Target, ABM domain-containing protein from Halieaceae: MIIVTGTIESSEESIEAIKGAIAELEQATRAEEGCIDYVFSVELSRPDCIRIAEKWASKEALMAHMGQPHMATFQQAIAEHPPKSLDLKFFEAEETSLG
Starting design, VH then VL, each numbered from its own first residue: VH: EVQLVESGGGLVQPGGSLRLSCAASGFIIRFSYIHWVRQAPGKGLEWVAGIDVRKGDTYYADSVKGRFTISADTSKNTAYLQMNSLRAEDTAVYYCARDLFFGIGLLDYWGQGTLVTVSS VL: DIQMTQSPSSLSASVGDRVTITCRASQFDKDAYVAWYQQKPGKAPKLLIYGASNLYSGVPSRFSGSGSGTDFTLTISSLQPEDFATYYCQQDYDGRLTFGQGTKVEIK
Every structure and every outcome below is computed; none has been measured in an experiment.

## Round 1: VH 28, 31 and 101, VL 50

Q: Would one anticipate the VH I28→V/F31→A/F101→P, VL Y50→F variant to bind the target less well than the incumbent, here the starting design?

A: Yes, much weaker binding is predicted, and the starting design stays the incumbent. In it, VH I28 lies against target A79 and P82, VH F31 against P83, S85 and L86, and VH F101 against L86. VL Y50 covers M63, A64 and G67 and hydrogen-bonds to the backbone of A64. With the changes, the model finds no placement it can trust, so no new contacts can be read. One plausible factor is lost nonpolar surface, since alanine is far smaller than phenylalanine, but the four changes cannot be separated.

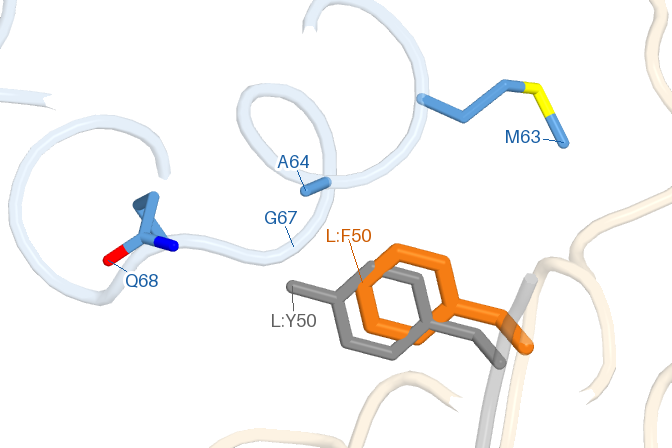
VL Y50→F, with the old side chain in gray, the new one in orange and target residues M63, A64, G67 and Q68 in blue. Throughout, dashed lines are the polar contacts of just the one model drawn; a bond that most other predictions lack is treated as absent in the text.

## Round 2: VH 30 and 54

Q: Is binding lost with VH R30→Q/R54→Q?

A: No, a plain gain is predicted, and this design becomes the incumbent. VH R30, in CDR-H1, only grazes target P83 and K84; as glutamine it hydrogen-bonds to the backbone of K84. VH R54, in CDR-H2, gives up a salt bridge with D87, and its glutamine hydrogen-bonds to the backbone of L86 instead. Glutamine is uncharged but still polar, so it may suit this stretch of exposed backbone while sparing a positive charge next to K84. Which change matters more is unknown.

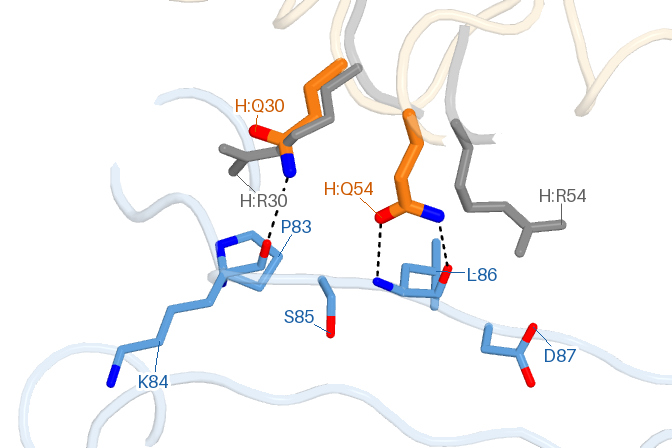
VH R54→Q and R30→Q beside target residues P83, K84, S85, L86 and D87.

## Round 3: VH 28, 29, 103 and 106

Q: Summarise the predicted binding consequence of the VH I28→L/I29→F/G103→L/L106→V variant for the target.

A: Enhanced binding is predicted, by a plain margin, and the variant becomes the incumbent. VH L28 keeps the old contacts with target A79 and P82 and adds I78. The other three positions have no steady contact with the target before or after. Elsewhere, VH F31 now reaches K84, VL Y50 lies against M63, and the hydrogen bond of VH Q30 moves from the backbone of K84 to that of P83. Leucine's flexible side chain may fill the space by I78 a little better than isoleucine's, though the credit belongs to the set.

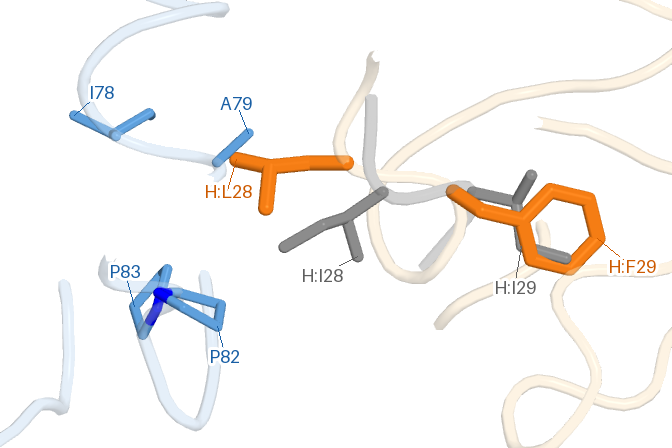
VH I28→L and I29→F near target residues I78, A79, P82 and P83.

## Round 4: VH 100, VL 31 and 51

Q: Good or bad for predicted binding: VH L100→K, VL D31→G/G51→F?

A: Bad, and by a large margin in the prediction; the incumbent stays. VH L100, in CDR-H3, rests on target M66 and G67. VL D31 comes near K59 and VL G51 near M63, both only lightly. The variant gets no dependable placement, so what the new residues would touch is unknown. Lysine's charge is probably a poor match for the nonpolar spot that leucine occupies, but the two VL changes may share the blame.

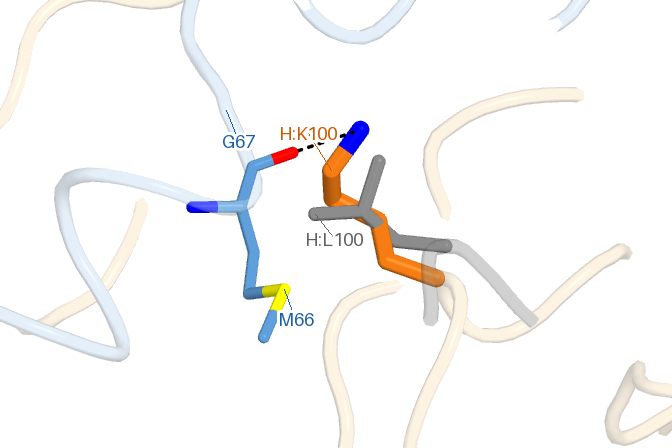
VH L100→K with target residues M66 and G67.

## Round 5: VH 26 and 102, VL 54

Q: Predict the outcome of VH G26→A/F102→A, VL N54→F on complex formation with the target.

A: Complex formation is predicted to be disfavoured, and the incumbent stays. VH F102 sits against target L88 and F90; alanine there reaches only M66. VL F54 touches more than asparagine did, adding E60 and M63 to A64, and VH A26 merely brushes Q76 and A79. VH F27 and L28 gain contact with Q75, and VH R98 hydrogen-bonds to it. Against that, VH K55 loses its salt bridge with D87, and VH F101 and I104 both leave M66. A likely reason is the small alanine, which cannot replace a phenylalanine ring over L88 and F90.

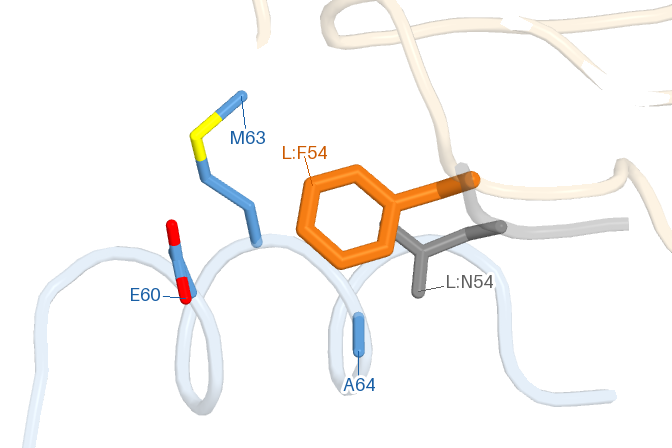
VL N54→F with target residues E60, M63 and A64.

## Round 6: VH 31, 98 and 101

Q: Evaluate VH F31→L/R98→N/F101→Y: predicted better binder, worse binder, or equivalent?

A: Worse binder, by prediction, so the incumbent stays. VH L31 still meets target S85 and L86 but no longer P83 or K84. VH Y101 keeps M71 and loses M66 and L88. VH N98 gives up a slight touch on Q75. VH L28 gains P83 and VH L103 gains M66, while the hydrogen bond from VH Q30 to the backbone of P83, the VH K55 salt bridge with D87 and the VH F102 contact with F90 all go. Leucine is smaller than phenylalanine and lacks its ring, which may explain the thinner cover at position 31.

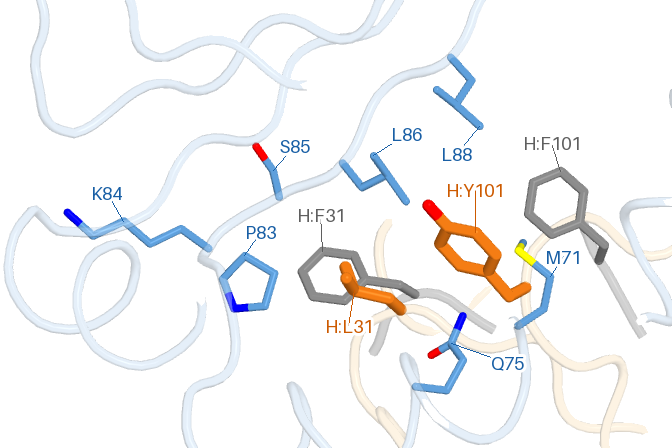
VH F101→Y and F31→L among target residues M71, Q75, P83, K84, S85, L86 and L88.

## Round 7: VH 27 and 102, VL 33 and 50

Q: Would one anticipate the VH F27→I/F102→V, VL Y33→G/Y50→E variant to bind the target less well than the incumbent?

A: Yes, much weaker binding is predicted, and the incumbent stays. VL E50 loses the hydrogen bond to the backbone of target A64 and keeps only faint touches on M63, A64 and G67. VL G33 drops K59 and hardly meets M63. VH V102 loses L88 and F90 altogether, and VH I27 just brushes A79. New contacts from VL Y56 to G67 and VL S57 to P69, and a hydrogen bond from VH R98 to Q75, do not make up for this in the prediction. A negative charge probably suits the largely nonpolar surface under VL 50 poorly.

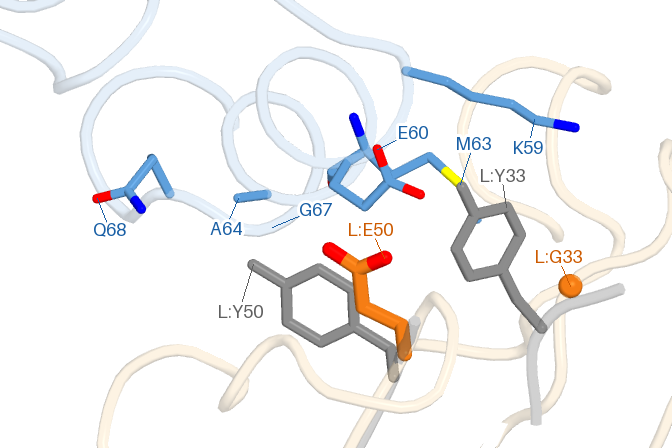
VL Y50→E and Y33→G near target residues K59, E60, M63, A64, G67 and Q68.

## Round 8: VH 28, VL 31 and 50

Q: Is binding lost with VH L28→F, VL D31→E/Y50→V?

A: Yes, a large decline is predicted, and the incumbent stays. VH F28 keeps target I78, A79 and P82 and even adds P83. VL E31 makes a hydrogen bond to K59 through its own backbone, but its side chain lies close to the like-charged E92. VL V50 holds on to M63 alone, losing A64, G67 and the hydrogen bond to the A64 backbone. Valine is small and its side chain cannot hydrogen-bond, a likely part of the loss, though the round does not isolate it.

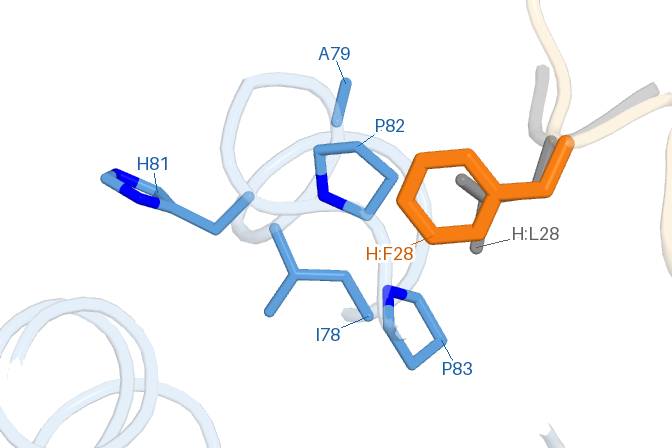
VH L28→F with target residues I78, A79, H81, P82 and P83.

## Round 9: VH 32 and 55

Q: Summarise the predicted binding consequence of the VH S32→I/K55→Y variant for the target.

A: Strongly reduced binding is predicted; the incumbent stays. VH K55, in CDR-H2, forms a salt bridge with target D87, and tyrosine replaces it with a hydrogen bond to the same residue. VH 32 has no steady contact either way. The hydrogen bond from VH Q30 to the P83 backbone is lost, as are the contacts of VH F102 with F90 and VL Y50 with M63, while VH L28 gains P83. Tyrosine is neutral, so it cannot match lysine's charge pairing with D87, yet that alone may not account for so large a drop.

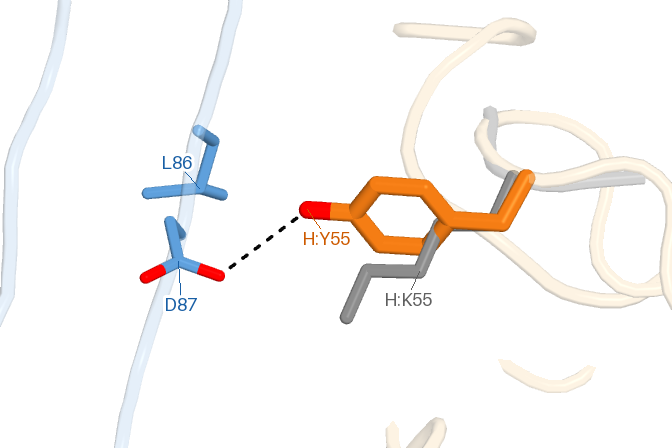
VH K55→Y beside target residues L86 and D87.

## Round 10: VL 30 and 54

Q: Good or bad for predicted binding: VL K30→P/N54→I?

A: Neither good nor bad: the prediction is about level, and the incumbent is kept. VL I54 meets target E60 and M63 as well as A64, which asparagine already touched. VL 30 has no steady contact before or after. VL Y50 gains a hydrogen bond to the backbone of M63 but moves off A64 and G67, and VH L28 leaves P82. VL S53 gains a hydrogen bond to E60, and VH F102 gains L86. The gains and losses may simply offset each other.

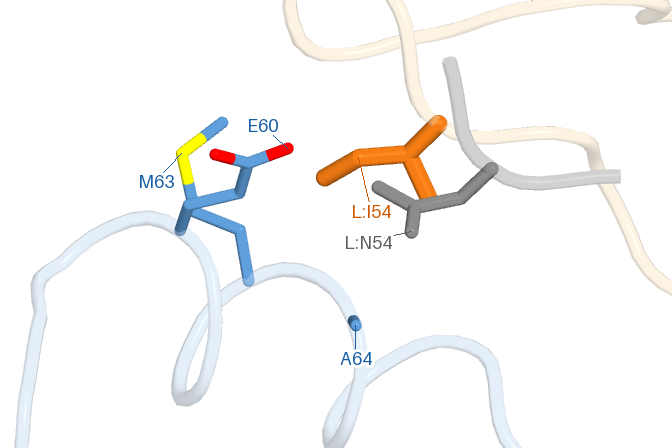
VL N54→I with target residues E60, M63 and A64.

## Round 11: VH 27, 28 and 100, VL 33

Q: Predict the outcome of VH F27→W/L28→V/L100→W, VL Y33→V on complex formation with the target.

A: Complex formation is predicted to be strongly disfavoured, and the incumbent stays. VH W100 leaves target M66 and G67 for M71 and Q75. VL V33 loses K59 and only skims M63. VH W27 gains Q75, and VH V28 keeps its contacts and adds P83. Around them, VH F31 trades K84 for I78, VH F101 trades M66 for L86, VH R98 hydrogen-bonds to Q75, and VH Q30 loses its bond to the P83 backbone. Tryptophan is much bulkier than leucine, so it may not fit where L100 sat.

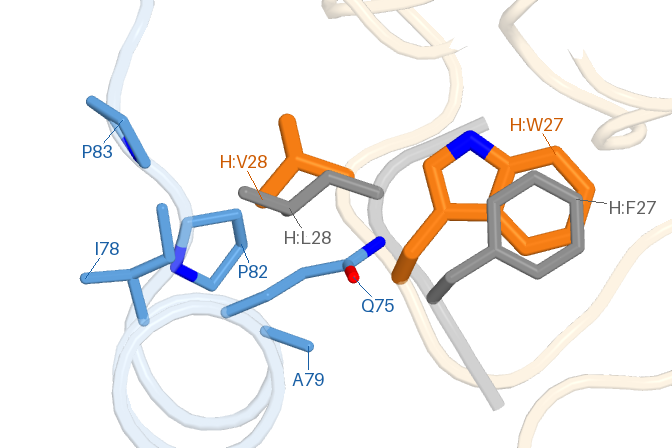
VH L28→V and F27→W near target residues Q75, I78, A79, P82 and P83.

## Round 12: VH 100, VL 50

Q: Evaluate VH L100→N, VL Y50→E: predicted better binder, worse binder, or equivalent?

A: Worse binder, by a wide predicted margin; the incumbent stays. It has VH L100 on target M66 and G67, and VL Y50 on M63, A64 and G67 with a hydrogen bond to the A64 backbone. The model gives the variant no reliable placement, so its contacts are unknown. Both changes put a more polar or charged group against mostly nonpolar surface, which probably hurts, but their shares cannot be told apart.

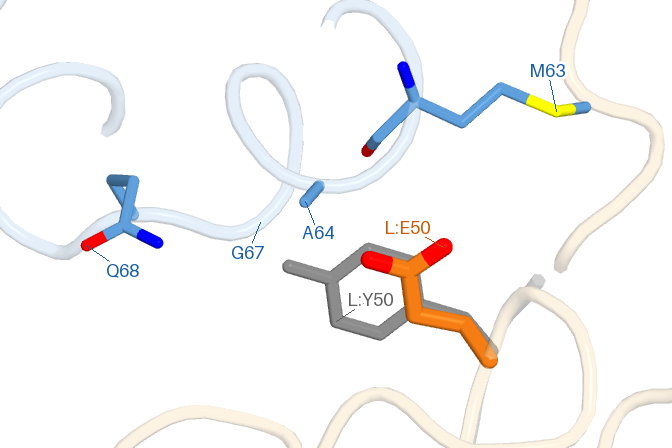
VL Y50→E with target residues M63, A64, G67 and Q68.

## Round 13: VH 27, 31 and 102

Q: Would one anticipate the VH F27→H/F31→N/F102→D variant to bind the target less well than the incumbent?

A: Yes, much weaker binding is predicted, and the incumbent stays. The whole binder shifts on the target. VH N31 hydrogen-bonds to the backbone of L86 but loses P83, K84 and S85. VH D102 touches nothing steadily, where phenylalanine met L88 and F90, and VH H27 only grazes A79. VH L28 slides from A79 and P82 towards L86, and VH Q30 loses its bond to the P83 backbone. VH Q54 gains a hydrogen bond to D87, and VL Y56 gains G67. Aspartate's charge is likely out of place beside L88 and F90.

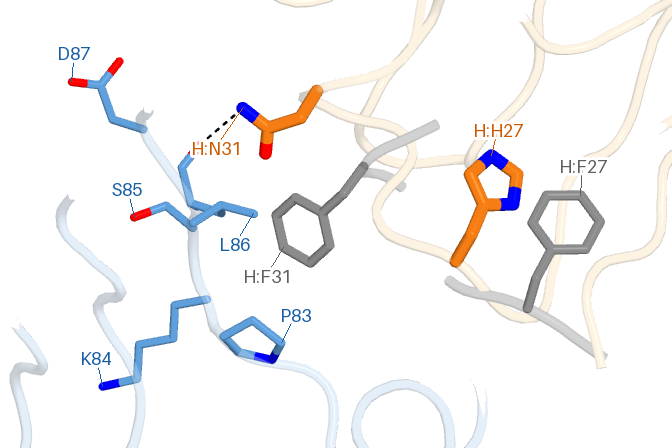
VH F31→N and F27→H near target residues P83, K84, S85, L86 and D87.

## Round 14: VH 34, VL 52 and 56

Q: Is binding lost with VH I34→M, VL A52→N/Y56→F?

A: No, a plain gain is predicted, and this variant becomes the incumbent. None of the three positions has a steady contact with the target, before or after. The one new contact is indirect: VL Y33, itself unchanged, now also lies against target E60. That is little to go on, and the contacts do not really explain the improvement.

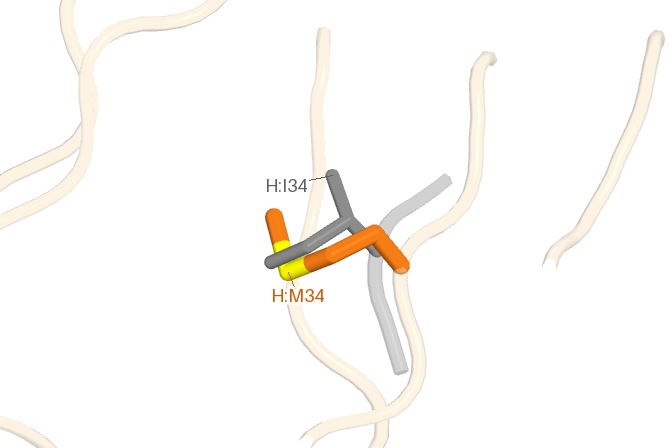
VH I34→M, with no target residue close enough to be drawn.

## Round 15: VH 28 and 100, VL 33 and 51

Q: Summarise the predicted binding consequence of the VH L28→G/L100→F, VL Y33→R/G51→T variant for the target.

A: Strongly reduced binding is predicted, and the incumbent stays. There, VH L28 covers target I78, A79 and P82, VH L100 covers M66 and G67, and VL Y33 touches K59, E60 and M63 with a hydrogen bond to E60. VL G51 lies only loosely near M63. The variant has no trustworthy placement, so its new contacts are unknown. Glycine has no side chain to cover the surface that L28 covers, one likely cost among four changes.

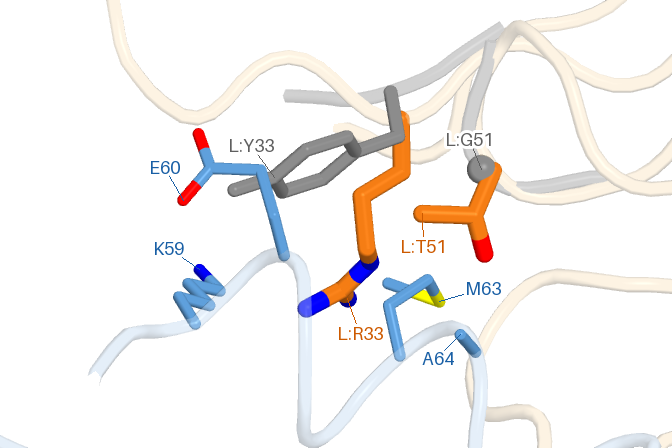
VL Y33→R and G51→T, laid onto the earlier design's pose, with target residues K59, E60, M63 and A64.

## Round 16: VH 32 and 55, VL 53

Q: Good or bad for predicted binding: VH S32→I/K55→Y, VL S53→K?

A: Bad: weaker binding is predicted, and the incumbent stays. VH K55 has a salt bridge with target D87 and sits near the like-charged K89; tyrosine keeps only a hydrogen bond to D87. VH 32 and VL 53 have no steady contact in either design. VH L103 gains M63 and M66, but VH F101 and I104 leave M66, and VH F31 leaves K84. Losing the charge pairing with D87 probably costs more than stepping away from K89 saves.

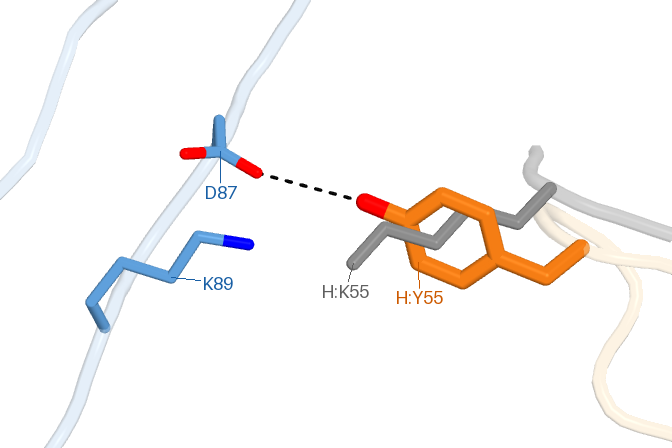
VH K55→Y with target residues D87 and K89.

## The final design

Q: Which design is the overall best?

A: The one from round 14, predicted to bind far better than the starting design. It carries the changes of rounds 2, 3 and 14.

Final design, VH then VL: VH: EVQLVESGGGLVQPGGSLRLSCAASGFLFQFSYMHWVRQAPGKGLEWVAGIDVQKGDTYYADSVKGRFTISADTSKNTAYLQMNSLRAEDTAVYYCARDLFFLIGVLDYWGQGTLVTVSS VL: DIQMTQSPSSLSASVGDRVTITCRASQFDKDAYVAWYQQKPGKAPKLLIYGNSNLFSGVPSRFSGSGSGTDFTLTISSLQPEDFATYYCQQDYDGRLTFGQGTKVEIK

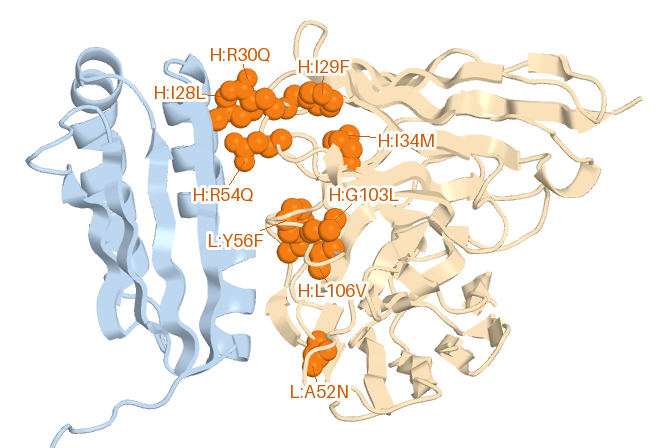
The whole final complex, with the target in pale blue, the binder in pale orange and the side chains that differ from the start as orange spheres.

## What this target wants

Q: What do the predictions favor in a binder for this target?

A: They favor large nonpolar side chains from VH. F102 faces target L88 and F90, and alanine, valine and aspartate there all appear in losing variants. F31 covers P83 to L86, and alanine, leucine and asparagine fare no better. L100 suits M66 and G67; lysine, asparagine, tryptophan and phenylalanine all fall in much weaker variants, so both polarity and bulk look risky. At VH 28, leucine is the safest choice seen, though valine and phenylalanine kept its contacts and may not be to blame.

From VL, tyrosine is favored at 50, where it pairs a ring with a hydrogen bond to the A64 backbone, and at 33, beside K59, E60 and M63. D31 suits K59. VL 54 looks more forgiving.

Along the K84 to D87 edge, neutral glutamines at VH 30 and 54 go with a gain, while K55 is worth keeping for D87. Best avoided are charge against the M63 to G67 surface and small residues in place of the aromatic ones. Nearly all these changes came in groups, so each lesson is a leaning, not a proof.